The surface covered by the binder was a patch of beta strands and adjoining loops, partly hydrophobic and partly polar, on a fibronectin type-III domain-containing protein from Nematostella vectensis. The binder was a nanobody, numbered here sequentially along its chain. All structures and binding outcomes were computed, not measured.

Target sequence: MPTASPREPVSLLPPPKPNASIAVVQNGIVLSWNMNLDSVHEQIDNYELFACQDGTEASTPSIMWKKIGVVKALPLPMACTLTQFSSGSCYKFAVRAVDTRAREGPFSDPCVITLKK

Starting nanobody: QVQLVESGGGLAKPGGSLRLSCVATGTIFGIATMGWYRQAPGKDRELVAEIFFLGKTNYADSVKGRFTISRDDAKNAVYLQMSDLKSEDTAVYYCNIKTTVASGGRARDPDYWGQGTRVTVSS

Co-folded model of the target and the binder:
Amino acid sequence: MPTASPREPVSLLPPPKPNASIAVVQNGIVLSWNMNLDSVHEQIDNYELFACQDGTEASTPSIMWKKIGVVKALPLPMACTLTQFSSGSCYKFAVRAVDTRAREGPFSDPCVITLKK
Amino acid sequence: QVQLVESGGGLAKPGGSLRLSCVATGTIFGIATMGWYRQAPGKDRELVAEIFFLGKTNYADSVKGRFTISRDDAKNAVYLQMSDLKSEDTAVYYCNIKTTVASGGRARDPDYWGQGTRVTVSS
Repeated sequence: MPTASPREPVSLLPPPKPNASIAVVQNGIVLSWNMNLDSVHEQIDNYELFACQDGTEASTPSIMWKKIGVVKALPLPMACTLTQFSSGSCYKFAVRAVDTRAREGPFSDPCVITLKK
Repeated sequence: QVQLVESGGGLAKPGGSLRLSCVATGTIFGIATMGWYRQAPGKDRELVAEIFFLGKTNYADSVKGRFTISRDDAKNAVYLQMSDLKSEDTAVYYCNIKTTVASGGRARDPDYWGQGTRVTVSS
């Protein structure tokens, strides 16, 4: 009959917090992010990108923020070019990772950008 | 696989209204621009309206002030409210979702199309 496994491996950790940054380009912005991943973390399945327009002080992205997209994980660092903004507006962006066990990591610190008129 | 399911087409009289709906099944990856195109018999497919991820819209001149595009990201849906319909609006209307994926990958930006819904405007 089956014997109990003497030692089950410790479950891999959920995703860490990403480090996100933002740069202005000719017709928009480039949102980029990296993470400190190693063998103790479960593999990342995707990243969820959030944004808001004209906001208060930085807060958790789950409040008054809109999920603008889900991108499949590729080798880090990753970047996404975003266009089609209202000029003269202030935008905030944040990213979180989701692992292959569907666990959501913490959001990056918000990146803030004001686009000139 | 992602499939776009359109509804709401049909017959209308001039001056009438129709509301087109499009719902995506499956998971859409990338940052989506949603839109409606149309193709009248014997003509090329043309953009009618599109709506970007934070809500900025773009309309063909021929429909400005008469049509309104909207999106509901929780439902993966895009809508076209058509008012003051004219015979020139008679066409097959196609839902379209264009995505932009993160740069640095080899993945192509996916472009999804519905099968079309017929709108006929006649007296």

At the outset, the binder's CDR1 loop lay against target Val70 and Lys72 and a hydrophobic group of Leu49, Ile68, Cys80 and Leu82. CDR2 also covered Ile68 and Leu82, extending to Gln84, Phe85 and Tyr91, while CDR3 made a backbone hydrogen bond with target Ala79. Each variant was built on and compared with the baseline, the best design up to that point.

Gly30Val and Phe53Val were tested together, and predicted affinity worsened sharply. No reliable complex could be modelled. In the baseline, Gly30 of CDR1 had made a backbone hydrogen bond with target Val70, while Phe53 of CDR2 had bonded to target Lys66 through its backbone and rested on Ile68, Leu82 and Phe85. Valine branches close to the main chain and could have disturbed either site.

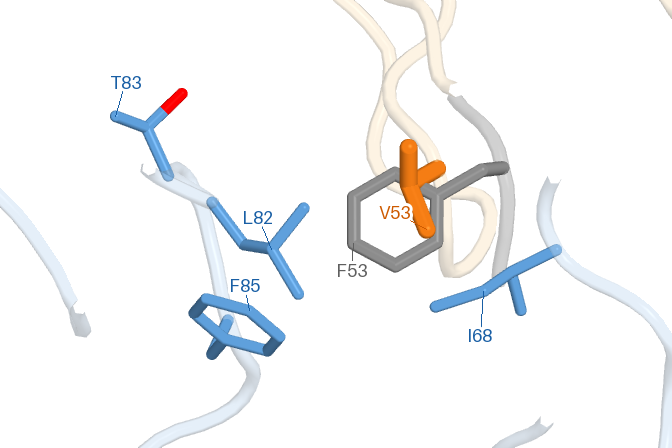
Phe53Val is shown with the old side chain in gray, the new one in orange, and target Ile68, Leu82 and Phe85 in blue. Here and below, any dashes link polar atoms that lie close in one sampled model; the discussion ignores those that don't recur across predictions.

The Phe29Asp and Ser103Asn substitutions enhanced predicted affinity and became the baseline. Phe29 had lain against target Val70 and Lys72; aspartate gave up Val70 but kept Lys72 and hydrogen-bonded to its backbone. In CDR3, Asn103 preserved serine's backbone bond with target Ala79. The added polar contact may have outweighed the lost packing, which included binder Ile31 against target Cys80, but neither substitution could be credited alone.

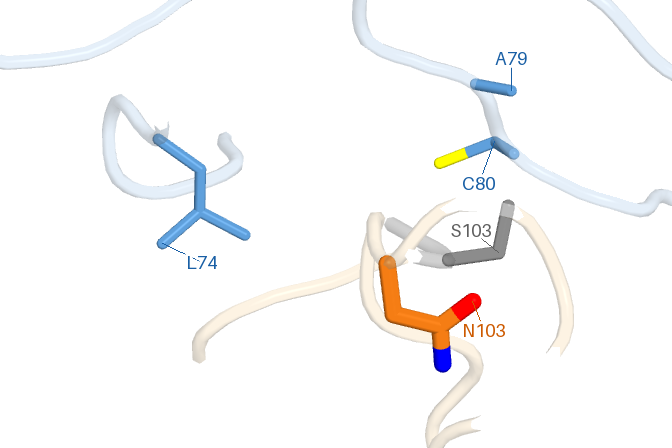
Ser103Asn is shown beside target Leu74, Ala79 and Cys80.

With Phe52Ser and Leu54Ile, the nanobody was predicted to be a looser binder than the baseline. Ser52 stayed against target Gln84 and added a hydrogen bond to its backbone. However, where Leu54 had reached target Ala51, Ile68 and Tyr91, isoleucine reached only Tyr91, and binder Phe53 lost its bond to target Lys66. New hydrogen bonds, including two elsewhere, apparently could not compensate for a less snugly seated CDR2.

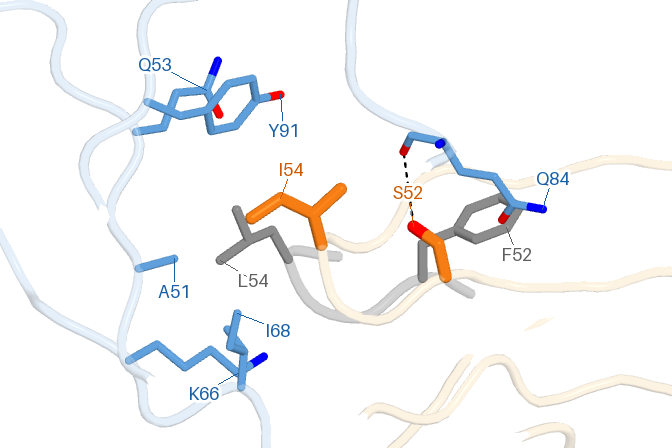
Phe52Ser and Leu54Ile are shown with target Ala51, Ile68, Gln84 and Tyr91.

Judged against the baseline, Ile28Leu with Phe53Asp greatly diminished predicted binding, leaving no dependable pose. Binder Ile28 had only grazed target Val70, whereas Phe53 had covered target Ile68, Leu82 and Phe85. Aspartate was the likelier cause, since burying a charge among hydrophobic side chains strips away its water with little in return.

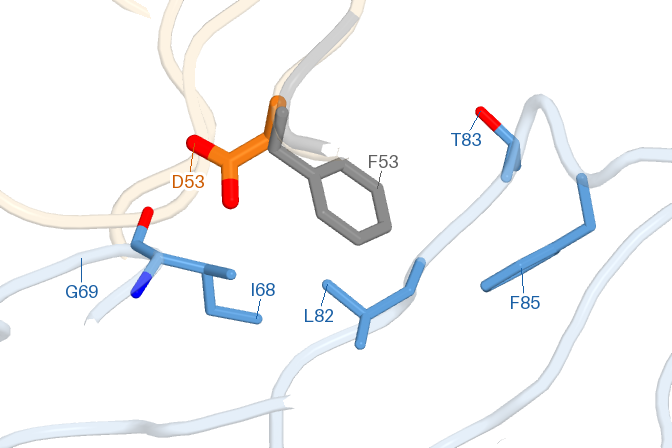
Phe53Asp, laid onto the earlier design's pose, is shown near target Ile68, Leu82 and Phe85.

The variant with Asp29Trp and Ile31Val was expected to bind more strongly and became the baseline. Tryptophan surrendered aspartate's hydrogen bond but spread across target Asn46, Val70, Val71 and Lys72. The shorter Val31 kept target Ile68 and Leu82 while releasing Leu49, and binder Thr100 came to rest on target Cys80 and Thr81. The broad indole ring plausibly helped by covering more surface, although its effect was not separated from valine's.

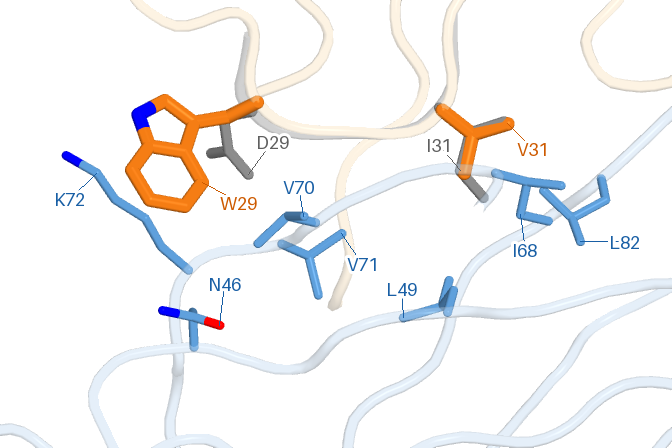
Asp29Trp and Ile31Val are shown with target Asn46, Ile68, Val70, Val71, Lys72 and Leu82.

The Phe53Pro variant showed improved binding in the prediction and was carried forward as the baseline. Proline retained the backbone bond to target Lys66 and the packing on Ile68 and Phe85, exchanging Leu82 for Gln84. Nearby, binder Val31 gained a backbone hydrogen bond to target Gln84, and binder Leu54 reached target Ile63 and Phe85. These gains came at the price of binder Lys56's bond to the target Phe85 backbone and Thr100's contact with target Cys80. The compact, rigid ring may have shaped CDR2 so that its neighbors could settle closer.

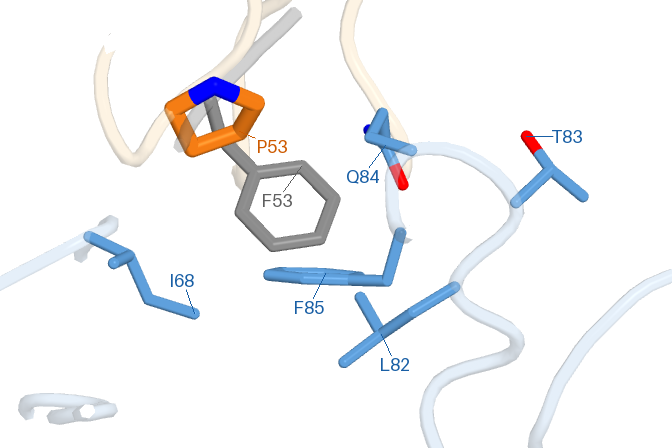
Phe53Pro is shown with target Ile68, Leu82, Gln84 and Phe85.

Gly30Pro and Thr100Ser were introduced next, and computed affinity fell steeply, with no credible complex. Gly30 had bonded to the target Val70 backbone, and Thr100 had touched target Thr81 and hydrogen-bonded to Gln84. Serine keeps threonine's hydroxyl, whereas proline removes the backbone NH and restricts the chain, making position 30 the stronger suspect.

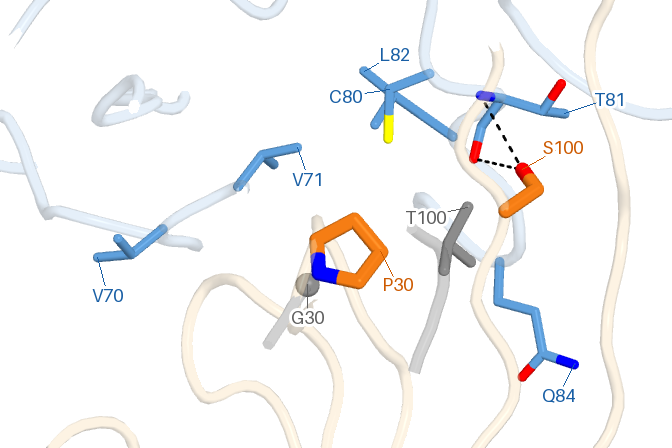
Gly30Pro and Thr100Ser are shown near target Val70, Val71, Thr81 and Gln84.

The Gly30Asp and Phe52Leu substitutions reduced predicted affinity. Asp30 kept the backbone bond with target Val70, and Leu52 still lay against target Gln84. The losses came elsewhere: binder Trp29, Lys56 and Ala102 parted from target Asn46, Ser86 and Val71, respectively. This suggested a small shift across the interface.

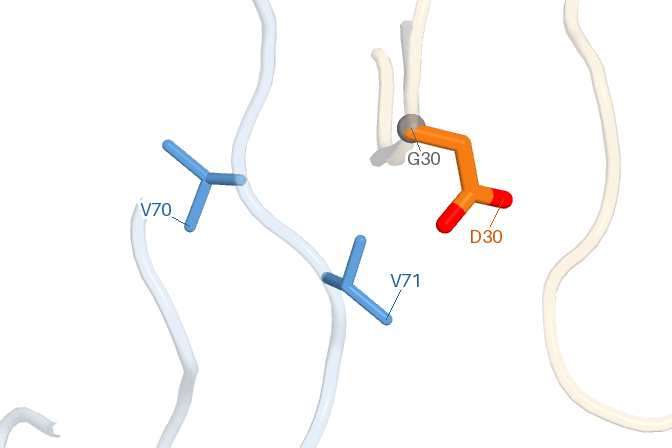
Gly30Asp is shown beside target Val70 and Val71.

Phe52Leu alone gave a binder predicted to be about as tight as the baseline, which stayed in place. Leucine only brushed target Gln84, where phenylalanine had packed against it, so that contact seemed to matter little. The result also pointed to Gly30Asp as the source of the preceding loss.

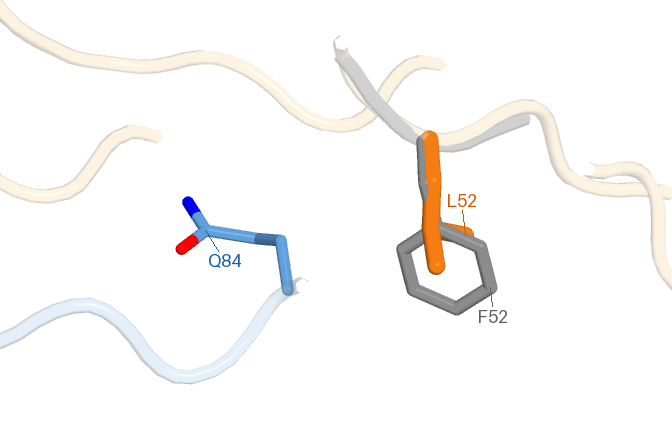
Phe52Leu is shown beside target Gln84.

Relative to the baseline, Gly30Leu with Leu54Tyr severely weakened predicted binding, and no trustworthy pose emerged. Binder Leu54 had nestled among target Ala51, Ile63, Lys66, Ile68, Phe85 and Tyr91, where a longer, rigid ring might not fit. Leucine at position 30 could equally have crowded the backbone pairing with target Val70.

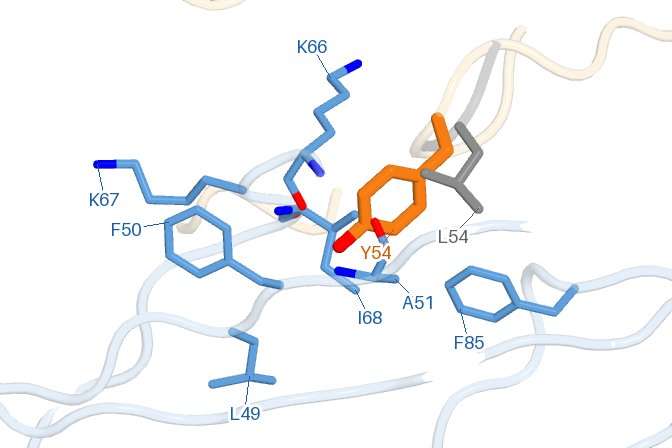
Leu54Tyr, laid onto the earlier design's pose, is shown near target Ala51, Lys66, Ile68 and Phe85.

The Val31Lys variant was expected to bind far less strongly and could not be placed reliably on the target. Valine had sat against target Ile68 and Leu82, with its backbone bonded to Gln84. This substitution sufficed on its own, probably because it forced a long, charged side chain into a hydrophobic site.

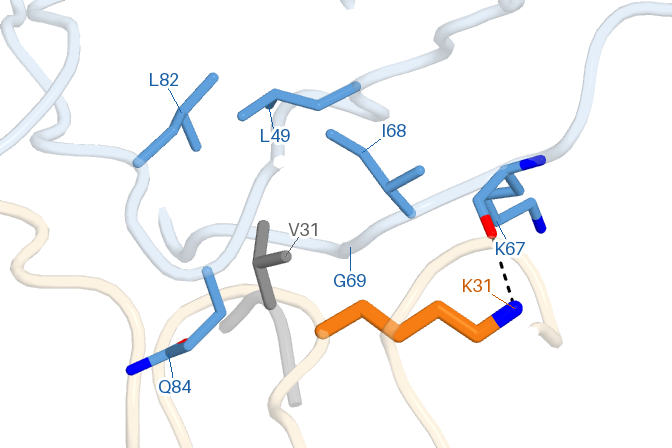
Val31Lys is shown with target Leu49, Ile68, Leu82 and Gln84.

The variant with Gly30Tyr and Pro53Ile showed greatly reduced binding in the model. Tyr30 lost the backbone bond with target Val70 and scarcely reached it. Ile53 kept target Ile68 and Phe85 but lost Gln84 and the bond to Lys66. Binder Trp29 also left target Val71, and Val31 left target Ile68 and Gln84. Both loops appeared to have come unseated, which a new contact between binder Asn103 and target Met78 did not offset.

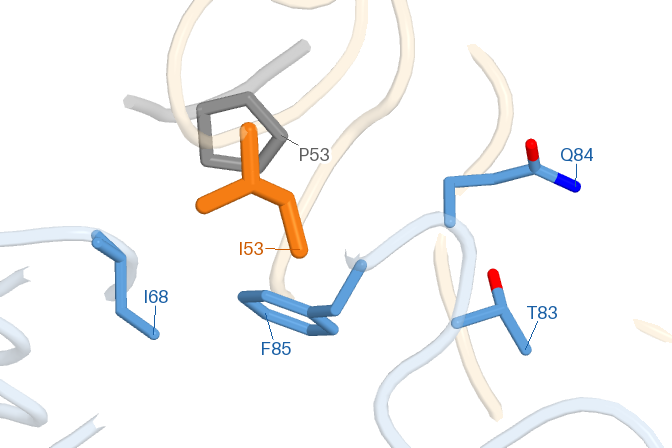
Pro53Ile is shown with target Ile68, Gln84 and Phe85.

Phe52Tyr and Asn103Ile were combined, and predicted affinity worsened. Tyr52 made only glancing contact with target Gln84. Asn103 had touched target Leu74 and held Ala79 through both a backbone pairing and a further hydrogen bond to its backbone. Isoleucine kept the pairing and packed on target Ala79, Cys80 and Thr81, but lost Leu74 and the extra bond, which a hydrocarbon side chain cannot supply.

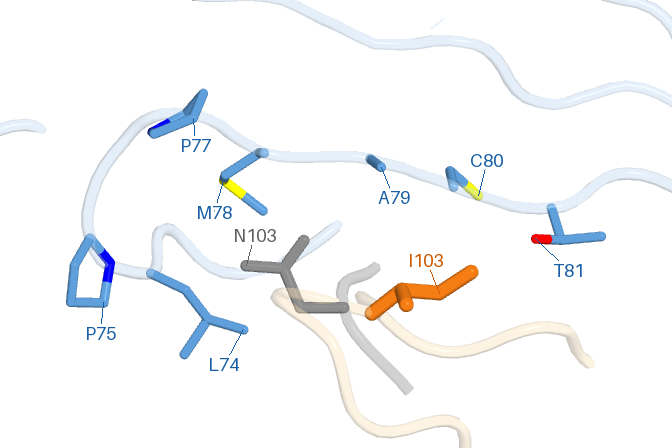
Asn103Ile is shown with target Leu74, Ala79, Cys80 and Thr81.

The Phe52Tyr and Thr100Val substitutions were roughly neutral for predicted affinity and were not kept. Tyr52 again skimmed target Gln84. Val100 lost threonine's hydrogen bond to target Gln84 and only lightly touched Cys80 and Thr81, so that bond seemed dispensable. With tyrosine tolerated here, Asn103Ile became the likelier cause of the previous decline.

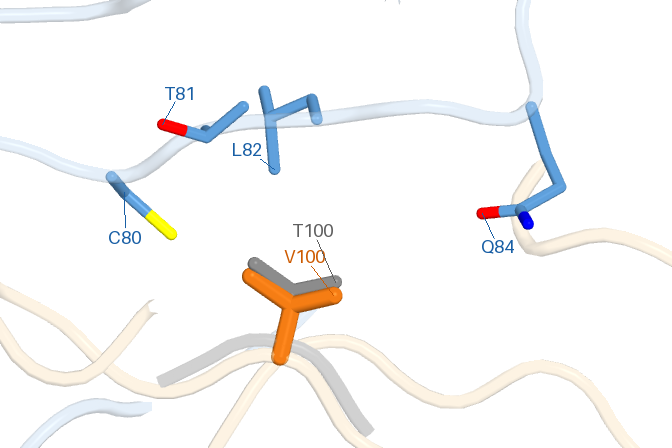
Thr100Val is shown near target Cys80, Thr81 and Gln84.

Gly30Tyr with Val31Pro produced a far looser predicted binder than the baseline. This time Tyr30 kept the backbone bond with target Val70 and packed on Val71. Pro31 kept target Leu82 and reached Leu49 and Cys80, but lost Ile68 and the bond to Gln84. Binder Pro53 and Leu54 lost target Gln84 and Ile63, respectively, and Asn103 lost its extra bond to target Ala79. A reshaped CDR1 may have displaced the other loops.

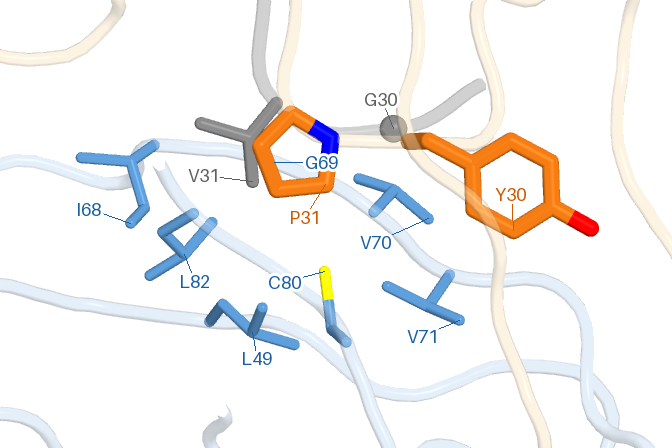
Gly30Tyr and Val31Pro are shown with target Leu49, Ile68, Val70, Val71, Cys80 and Leu82.

Against the baseline, Gly30Arg with Thr33Ile markedly diminished predicted binding and yielded no convincing complex. Binder Thr33 had been at the fringe of target Gln84, whereas Gly30 had paired directly with the target Val70 backbone. Arginine's bulk was the more plausible cause, given the other results at position 30, though it was not tested alone.

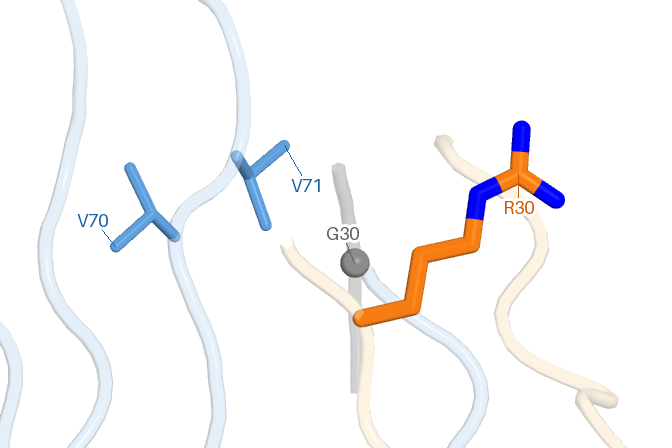
Gly30Arg is shown beside target Val70 and Val71.

The best design overall carried Phe29Trp, Ile31Val, Phe53Pro and Ser103Asn. It had a confidently modelled interface and was predicted to bind far better than the starting nanobody.

Final nanobody: QVQLVESGGGLAKPGGSLRLSCVATGTIWGVATMGWYRQAPGKDRELVAEIFPLGKTNYADSVKGRFTISRDDAKNAVYLQMSDLKSEDTAVYYCNIKTTVANGGRARDPDYWGQGTRVTVSS

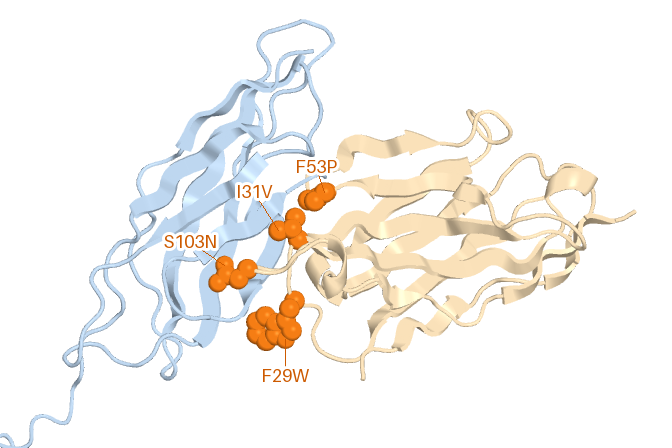
The final complex is shown with the target in pale blue, the binder in pale orange, and side chains that differ from the start as orange spheres.

The predictions favored a binder that combined close hydrophobic packing around target Ile68, Leu82 and Phe85 with backbone hydrogen bonds to target Lys66, Val70, Ala79 and Gln84. In CDR1, that meant a broad aromatic at position 29, glycine at 30 and a small hydrophobic residue such as valine at 31. In CDR2, it meant proline at 53 and leucine at 54, and in CDR3, a polar asparagine at 103. Proline was the only gain traced to a single substitution. The framework salt bridge from binder Asp73 to target Lys66 was present at both start and finish, but its value went untested. Positions 52 and 100 were more forgiving, accepting leucine or tyrosine at the former and valine at the latter.

The predictions argued against charge at position 31 and probably 53, and, less certainly, against isoleucine at 103 or a change of shape at 54. Most consistently, they argued against any side chain at position 30: every variant that replaced this glycine fared worse, although each also carried a second substitution.